The binder covered a largely nonpolar surface of the anaerobic regulatory protein from Alicyclobacillaceae, formed by methionine-rich helices and a neighbouring loop, with charged side chains scattered among them. The binder itself was a helical miniprotein of 93 residues.

Target sequence: MESSQLLANVSLFRDLSAEELERVRALCVEHHYVRTQTLFSEGQTREAVYFIRKGLIKISKVDVEGREHIVNLLGRGEMFPHVGFFTDDPYPGTAQAVEHSDVLAIGCAAFDRLLMDDPLIARKVMRVMGERIVQLQTKVQDLFISNSHERVLTLLRHLIEEHGRTQHDGVHLRLSITNSEMAMMIGMTRESVNRVWNELRRAGVITGDRGEWIVYPERLP

Starting binder: MSELMKDIYDLQEELVEAFAPSGNPKFEKEAQKLADALKKKGKVSFDELNKLIDELEKAMDPDDEVGKIFIENLRGLVKFLKKLDEREKAEAQ

Structure prediction before any mutation:
Amino acid sequence: MESSQLLANVSLFRDLSAEELERVRALCVEHHYVRTQTLFSEGQTREAVYFIRKGLIKISKVDVEGREHIVNLLGRGEMFPHVGFFTDDPYPGTAQAVEHSDVLAIGCAAFDRLLMDDPLIARKVMRVMGERIVQLQTKVQDLFISNSHERVLTLLRHLIEEHGRTQHDGVHLRLSITNSEMAMMIGMTRESVNRVWNELRRAGVITGDRGEWIVYPERLP
Amino acid sequence: MSELMKDIYDLQEELVEAFAPSGNPKFEKEAQKLADALKKKGKVSFDELNKLIDELEKAMDPDDEVGKIFIENLRGLVKFLKKLDEREKAEAQ
Repeated sequence: MESSQLLANVSLFRDLSAEELERVRALCVEHHYVRTQTLFSEGQTREAVYFIRKGLIKISKVDVEGREHIVNLLGRGEMFPHVGFFTDDPYPGTAQAVEHSDVLAIGCAAFDRLLMDDPLIARKVMRVMGERIVQLQTKVQDLFISNSHERVLTLLRHLIEEHGRTQHDGVHLRLSITNSEMAMMIGMTRESVNRVWNELRRAGVITGDRGEWIVYPERLP
Repeated sequence: MSELMKDIYDLQEELVEAFAPSGNPKFEKEAQKLADALKKKGKVSFDELNKLIDELEKAMDPDDEVGKIFIENLRGLVKFLKKLDEREKAEAQ
């Protein structure tokens, strides 16, 4: 795959003219990797973004117990790291060639300079980034599930404080309200309240049913 | 005002609208406050945008990989817009 053809298919560059795309291509450095060779390591300073012309690149991370796990496997036409050019964060994983691989690298600093020097390219890239953000937002419609979990926990703590009866086997709580009513009180859907409530039951934080609950406060997060 | 500056402020508006209804009334109120500031002043500060992103990140499931990508893209774009804004202002002197 020719470098110009590869770059033309990159979504970030989709609105660039042929002349503008050539200015991006002029920043490219070609690299060749053999099987098992590392392109960058997790935690390394992010200095370049890569585009695969040929071959196969493994992205892996090491967990807190020292075990490696593969996060992604990337082939021809793909860009990595996915976010690319606009963050100061270190590389989030280790990239290693699984087979002979040819890649294009674009330096982050060089790309920044191109955008600062060419307002038309900057405008086009900026608009594609904005569209990407909107697309990501629609995919993460439940961005606030963790807040939903905390809303239910906050309500539960309030209920046991005001209406709970401490006994030998936990705090006994008799509720006259439904999950639908609870949802209305805390700005959630009935389905979200049900989901969180059932998670608490499976975790052993609460037991019971039909408004008659036993809560174990020492198990609350 | 240059075409790039207008595009920067238009994108600020798009970003604030992308924060729009999330099922979180408090967060929607903060996003609406920025939207009102945009209509009145034509822009908001990049510090205000970053604070909104911080609140959004706090509201998200920390294990949601798509959410992490979303936040990283937002921060990257705001940082980029800030650099462009500073460049345009320096050249206007």

Every structure here was predicted, and every verdict on binding was computed from those structures rather than measured. Each mutant was made from the best design up to that point, called the reference, and compared with it. Substitutions always refer to the binder.

## Mutant 1: I69M

I69, on the binder's fourth helix, rested against target L136. The predicted affinity of the I69M variant came out about even with the starting design, which remained the reference. Methionine kept the L136 contact and also reached target H82, but the extra reach of this flexible side chain apparently added little.

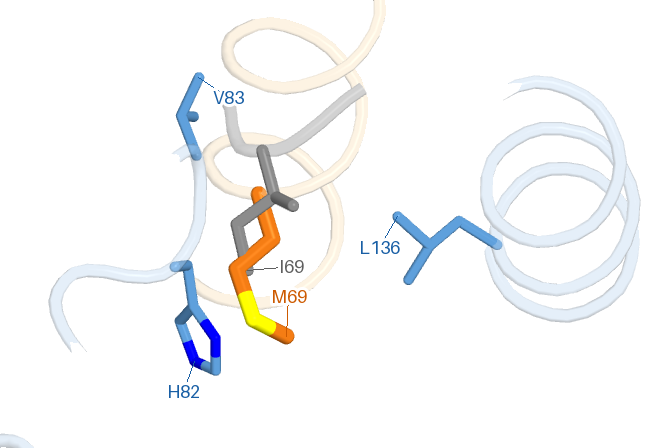
I69M beside target H82, V83 and L136, with the old side chain in gray, the new one in orange and target residues in blue. Here and below, any dashes link polar atoms that lie close in one sampled model; the text follows the consensus of the predictions, so the two can differ.

## Mutant 2: E3I/F27Y/F70Y

Binder E3 formed a salt bridge with target R123, F27 touched target F144, and F70 lay against target L136, Q137, V140 and L143. With these substitutions made, the reference was predicted to remain the better binder. The mutant could not be placed reliably on the target, so its contacts offered no explanation. Losing a charge pair or pushing hydroxyl groups into nonpolar surroundings could have contributed.

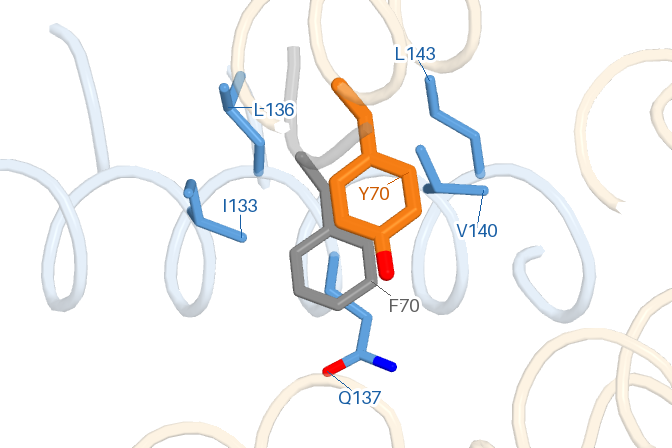
F70Y with target I133, L136, Q137, V140 and L143.

## Mutant 3: A59R

A59, on the binder's third helix, touched target F144 and made a backbone hydrogen bond to target S146. For the binder carrying A59R, modelled association was disfavored relative to the reference, and alanine stayed. No dependable binding arrangement emerged. A long, charged arginine may have been hard to accommodate where the backbone approached the target so closely.

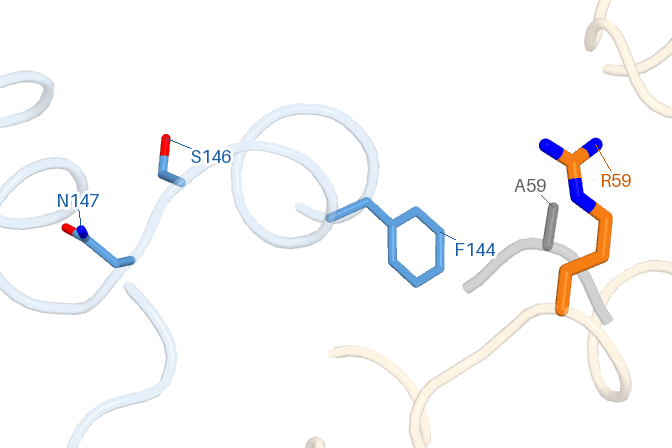
A59R with target F144, S146 and N147.

## Mutant 4: D7I/G23W/M60Y

D7, on the first helix, formed salt bridges with target R123 and R127 and touched M126. In the binder's loops, G23 had no lasting partner and M60 met target L143. Together the substitutions were predicted to make the binder less potent, and they were dropped. The modelled complex was too uncertain to read, although removing an acid beside the target's arginines was one possible cost.

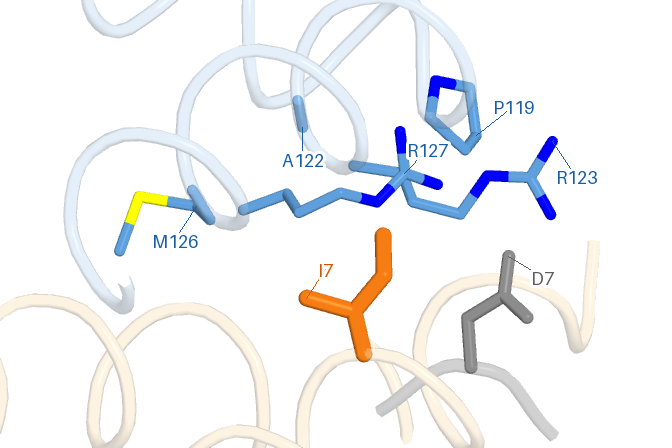
D7I with target P119, A122, R123, M126 and R127.

## Mutant 5: Q12M/D63N/I69M

Neither Q12, on the first helix, nor D63, in a loop, consistently touched the target, while I69 met target L136. The predicted affinity of this variant came out far ahead, and it became the reference.

Binder M12 and N63 still lacked steady partners, and M69 again reached target H82 and L136. The whole binder shifted, however, bringing its L4 onto target P119 and A122 and its L15 onto target G130. Salt bridges from E3 to target R123 and from D7 to target R127 disappeared, as did the contact of N24 with target F144. Since I69M alone had been neutral, the gain presumably needed at least one of the other substitutions, perhaps acting indirectly on how the binder sat.

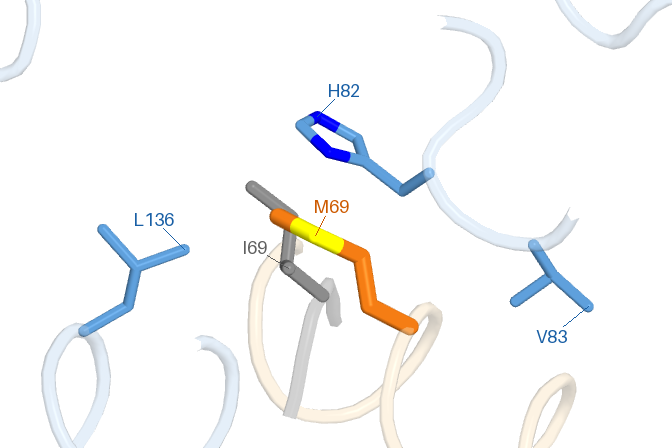
I69M with target H82, V83 and L136.

## Mutant 6: R87L

R87, late in the fourth helix, lay against target M116, hydrogen bonded to its backbone and formed a salt bridge with target D117. Once leucine took its place, the reference was predicted to be by far the better binder, and it was kept. The mutant had no trustworthy placement. Leucine offered neither a charge nor a side-chain hydrogen bond donor, so it probably removed a polar anchor.

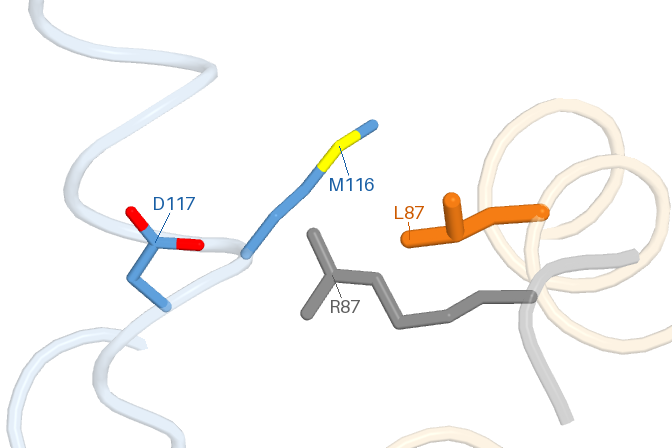
R87L with target M116 and D117.

## Mutant 7: E72W

E72, on the fourth helix, touched V83 in the target's loop. With E72W, computed association was on par with the reference, and the substitution was not kept. Tryptophan retained that contact, reached target D89 and P92, and hydrogen bonded to D89. These additions may merely have offset what glutamate supplied, a reminder that a wider footprint need not improve a design.

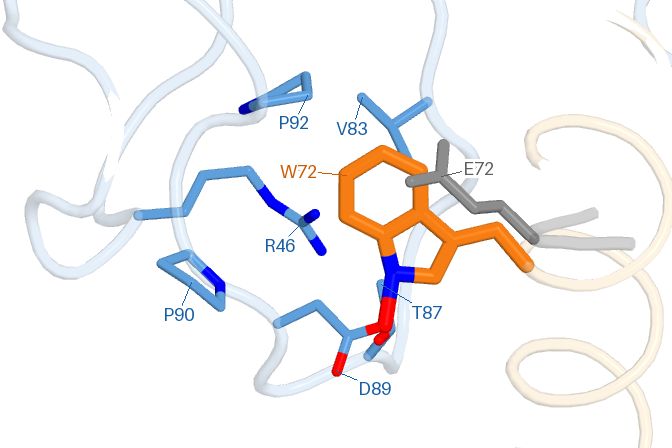
E72W with target R46, V83, T87, D89, P90 and P92.

## Mutant 8: L84V

Binder L84, on the fourth helix, leaned on target M116. L84V was predicted to render the binder far less potent, so leucine stayed. Valine still touched M116, while binder L4 lost target A122, a modest change that did not fully explain so large a drop. Being shorter, branched near the backbone and less suited to helices, valine may have disturbed the binder's seating.

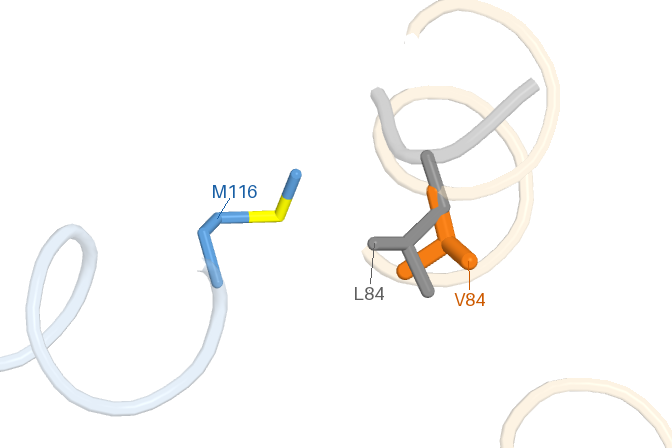
L84V with target M116.

## Mutant 9: N73F

N73, on the fourth helix, placed a polar amide against target V83 and I133. Set against the reference, the N73F variant came out ahead in predicted affinity and took its place. Phenylalanine kept I133 and exchanged V83 for target F85, M129 and G130. The ring likely suited this nonpolar patch between loop and helix, where an amide would find few hydrogen bonding partners and the glycine would leave room for bulk.

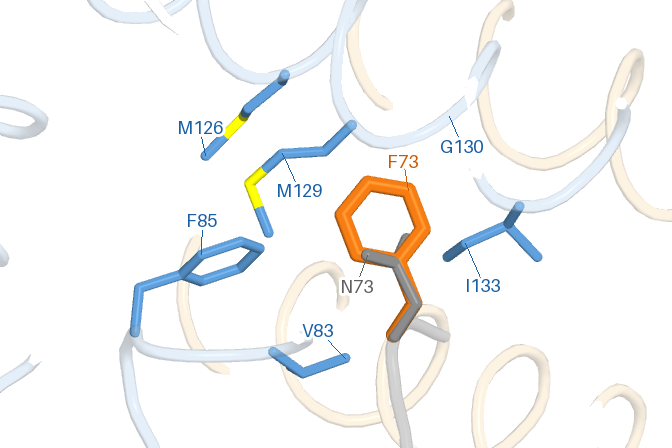
N73F with target V83, F85, M126, M129, G130 and I133.

## Mutant 10: E3Q/F73M/F80I

Binder E3 only grazed target R123, F73 occupied its new patch, and F80 sat among target F86, L115, M116, A122 and M126. Against this combination, the reference was expected to bind far better, and it stood.

Q3 had no regular partner, M73 retained only target G130 and I133, and I80 only target F86 and A122. Contacts along the first helix also rearranged, with D7 losing its salt bridge to target R123. Thinner packing without the aromatic rings was the likely cause, though no single substitution could be blamed.

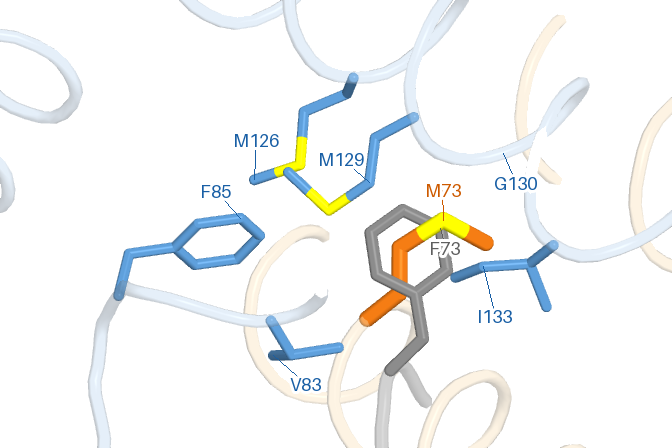
F73M with target V83, F85, M126, M129, G130 and I133.

## Mutant 11: K79Q

K79, on the fourth helix, lay against target F86. For the binder carrying K79Q, predicted association was comparable to that of the reference, which was retained. Glutamine touched F86 too, suggesting that this contact relied on the side chain's carbon stem more than on its charge.

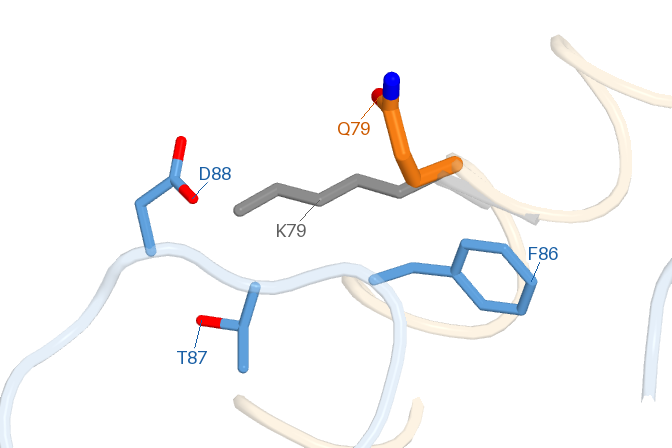
K79Q with target F86, T87 and D88.

## Mutant 12: L11F/F80G/R87I

Binder L11 touched target M126, F80 spanned target F86 and the adjacent helices, and R87 held target M116 and D117. The combination left the binder far less potent in the prediction and was discarded.

F11 reached target R127 as well as M126, but G80 scarcely met target F86 and M116, and I87 only brushed M116, without the polar bonds. New contacts elsewhere, including binder F70 on target I133, evidently did not compensate. Given the R87L result, losing arginine might have sufficed, although glycine probably also left a cavity and loosened the helix.

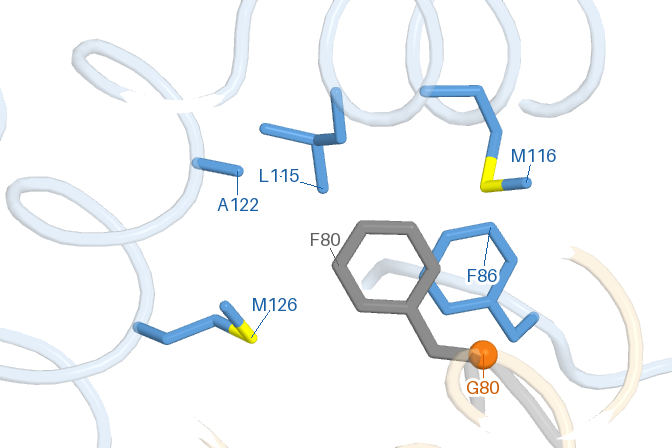
F80G with target F86, L115, M116, A122 and M126.

## Mutant 13: E3D

E3, near the binder's amino terminus, made glancing contact with target R123. The computed affinity of the E3D variant came out level with the reference, so glutamate remained. Aspartate was similarly marginal. With the salt bridge at this position already gone, shortening the acid presumably had little to disrupt.

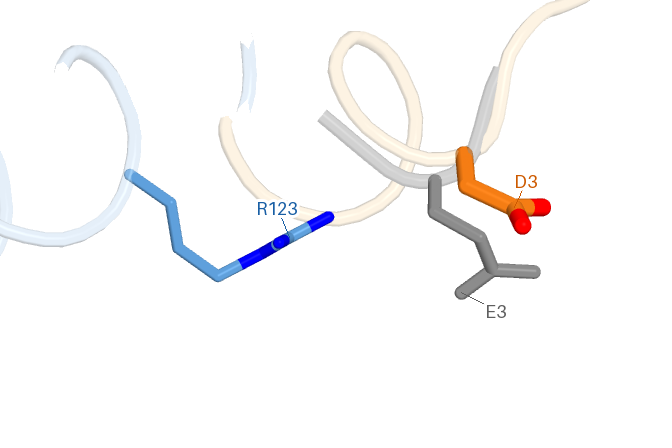
E3D with target R123.

## Mutant 14: L4W/F19E/F73I

On the first helix, L4 touched target P119 and A122, and F19 covered target I133, V134 and Q137. Binder F73 met target F85, M129, G130 and I133. With all three replaced, the reference was modelled as much the stronger binder and was kept.

W4 added target L115, but E19 hardly reached the former partners of the ring. I73 touched target V83, M129 and I133, giving up F85 and G130. A charge beside nonpolar residues and poorer filling at position 73 were plausible costs, and crowding by tryptophan could not be excluded.

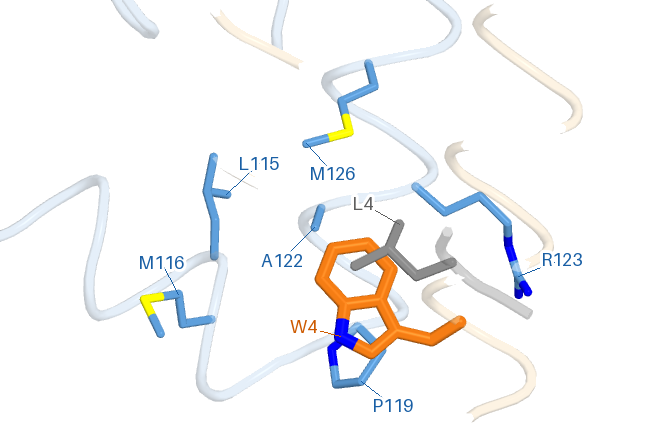
L4W with target L115, M116, P119, A122, R123 and M126.

## Mutant 15: F19L

Here binder F19, lying over target I133, V134 and Q137, was changed alone. Predicted association with F19L was on par with the reference, which stayed. Leucine kept only Q137, and binder F73 lost target G130. The ring at position 19 thus seemed dispensable, at least when its replacement was nonpolar.

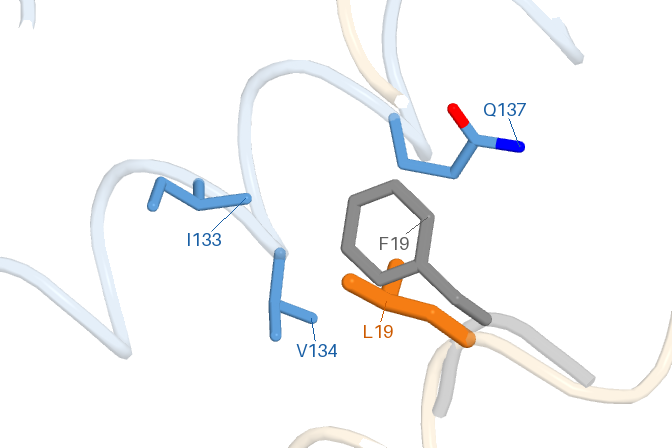
F19L with target I133, V134 and Q137.

## Mutant 16: E14N

E14, on the first helix, formed a salt bridge with target R127. E14N was expected to leave the binder about equally potent and was not carried forward. Asparagine made no persistent target contact. The bridge may have been worth little because water competes well for charged groups at an interface's edge.

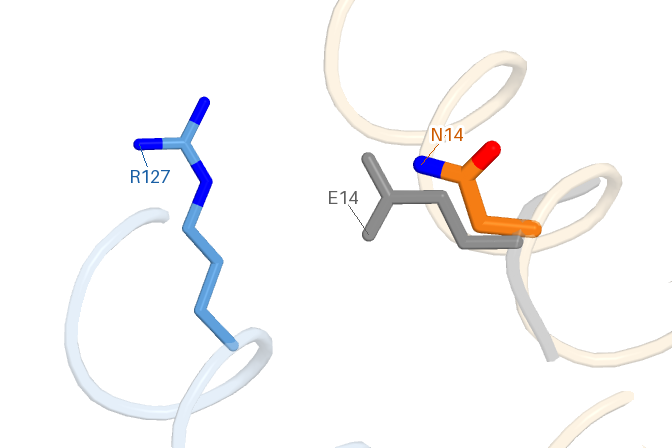
E14N with target R127.

## Mutant 17: V66W/E72V/F73S

Along the fourth helix, V66 touched target L136 and Q137, while E72 paired with target R46, touched V83 and lay near the like-charged D89. Binder F73 filled the patch around target F85 and M129. This variant's predicted affinity came out far behind, leaving the reference unchanged.

W66 met target L136 and V140, but V72 only skimmed target T87 and D89, and S73 target V83 and I133. Binder M69 and L77 lost target L136 and M126, respectively. A small polar serine probably left the patch underfilled, though the other substitutions may have shared the cost.

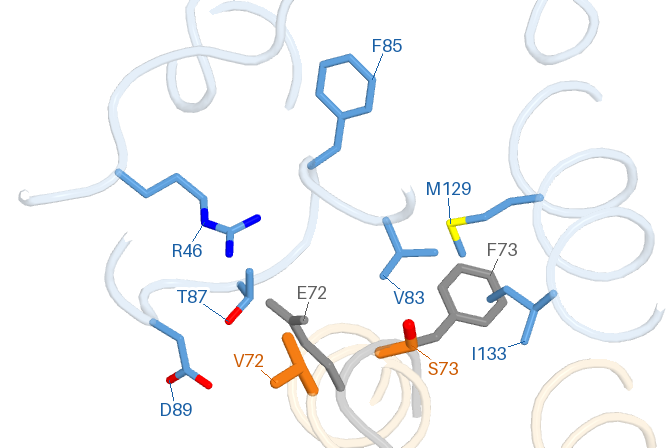
F73S and E72V with target R46, V83, F85, T87, D89, M129 and I133.

## Mutant 18: E14N/K79H/K83V

Binder E14 paired with target R127, K79 touched target F86, and K83 stretched across target F86 and M116. After these substitutions, the reference was still predicted to be the better binder. N14 lost the salt bridge, H79 kept F86, and the new valine reached only M116. Because E14N alone and K79Q had been tolerated, K83V was the likeliest cause, but histidine at position 79 was never tested separately.

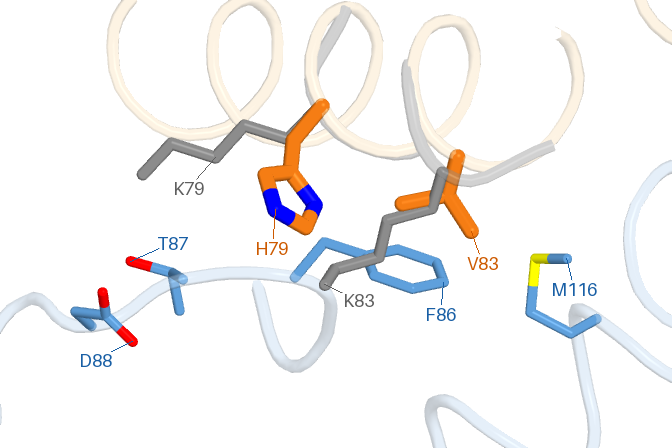
K83V and K79H with target F86, T87, D88 and M116.

## What the predictions favored

The best design overall was mutant 9, which carried Q12M/D63N/I69M/N73F and was predicted to bind far better than the start.

Its sequence: MSELMKDIYDLMEELVEAFAPSGNPKFEKEAQKLADALKKKGKVSFDELNKLIDELEKAMDPNDEVGKMFIEFLRGLVKFLKKLDEREKAEAQ

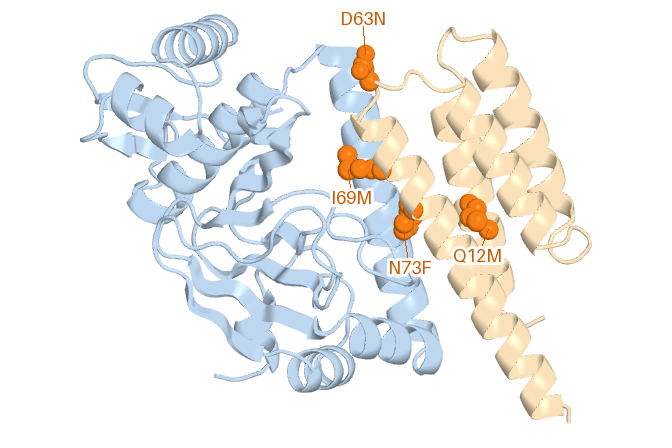
The whole final complex, with the target in pale blue, the binder in pale orange and side chains that differ from the start as orange spheres.

The binder's first and fourth helices carried the interface. On the fourth, single substitutions showed that the predictions favored phenylalanine at 73 against target F85, M129, G130 and I133, leucine at 84 against target M116, and arginine at 87 for target D117 and the M116 backbone. Combined substitutions suggested, less firmly, keeping an aromatic ring at 80 and a long side chain at 83. On the first helix, nonpolar L4, I8, L11, L15 and F19 lined the target's helical face, and D7 paired with target R123.

The predictions tolerated the single substitutions tried at binder positions 3, 14, 19, 72 and 79, without rewarding them. They disfavored valine at 84, leucine at 87, arginine at 59 in the starting design, and every combination that removed the phenylalanine at 73 or 80.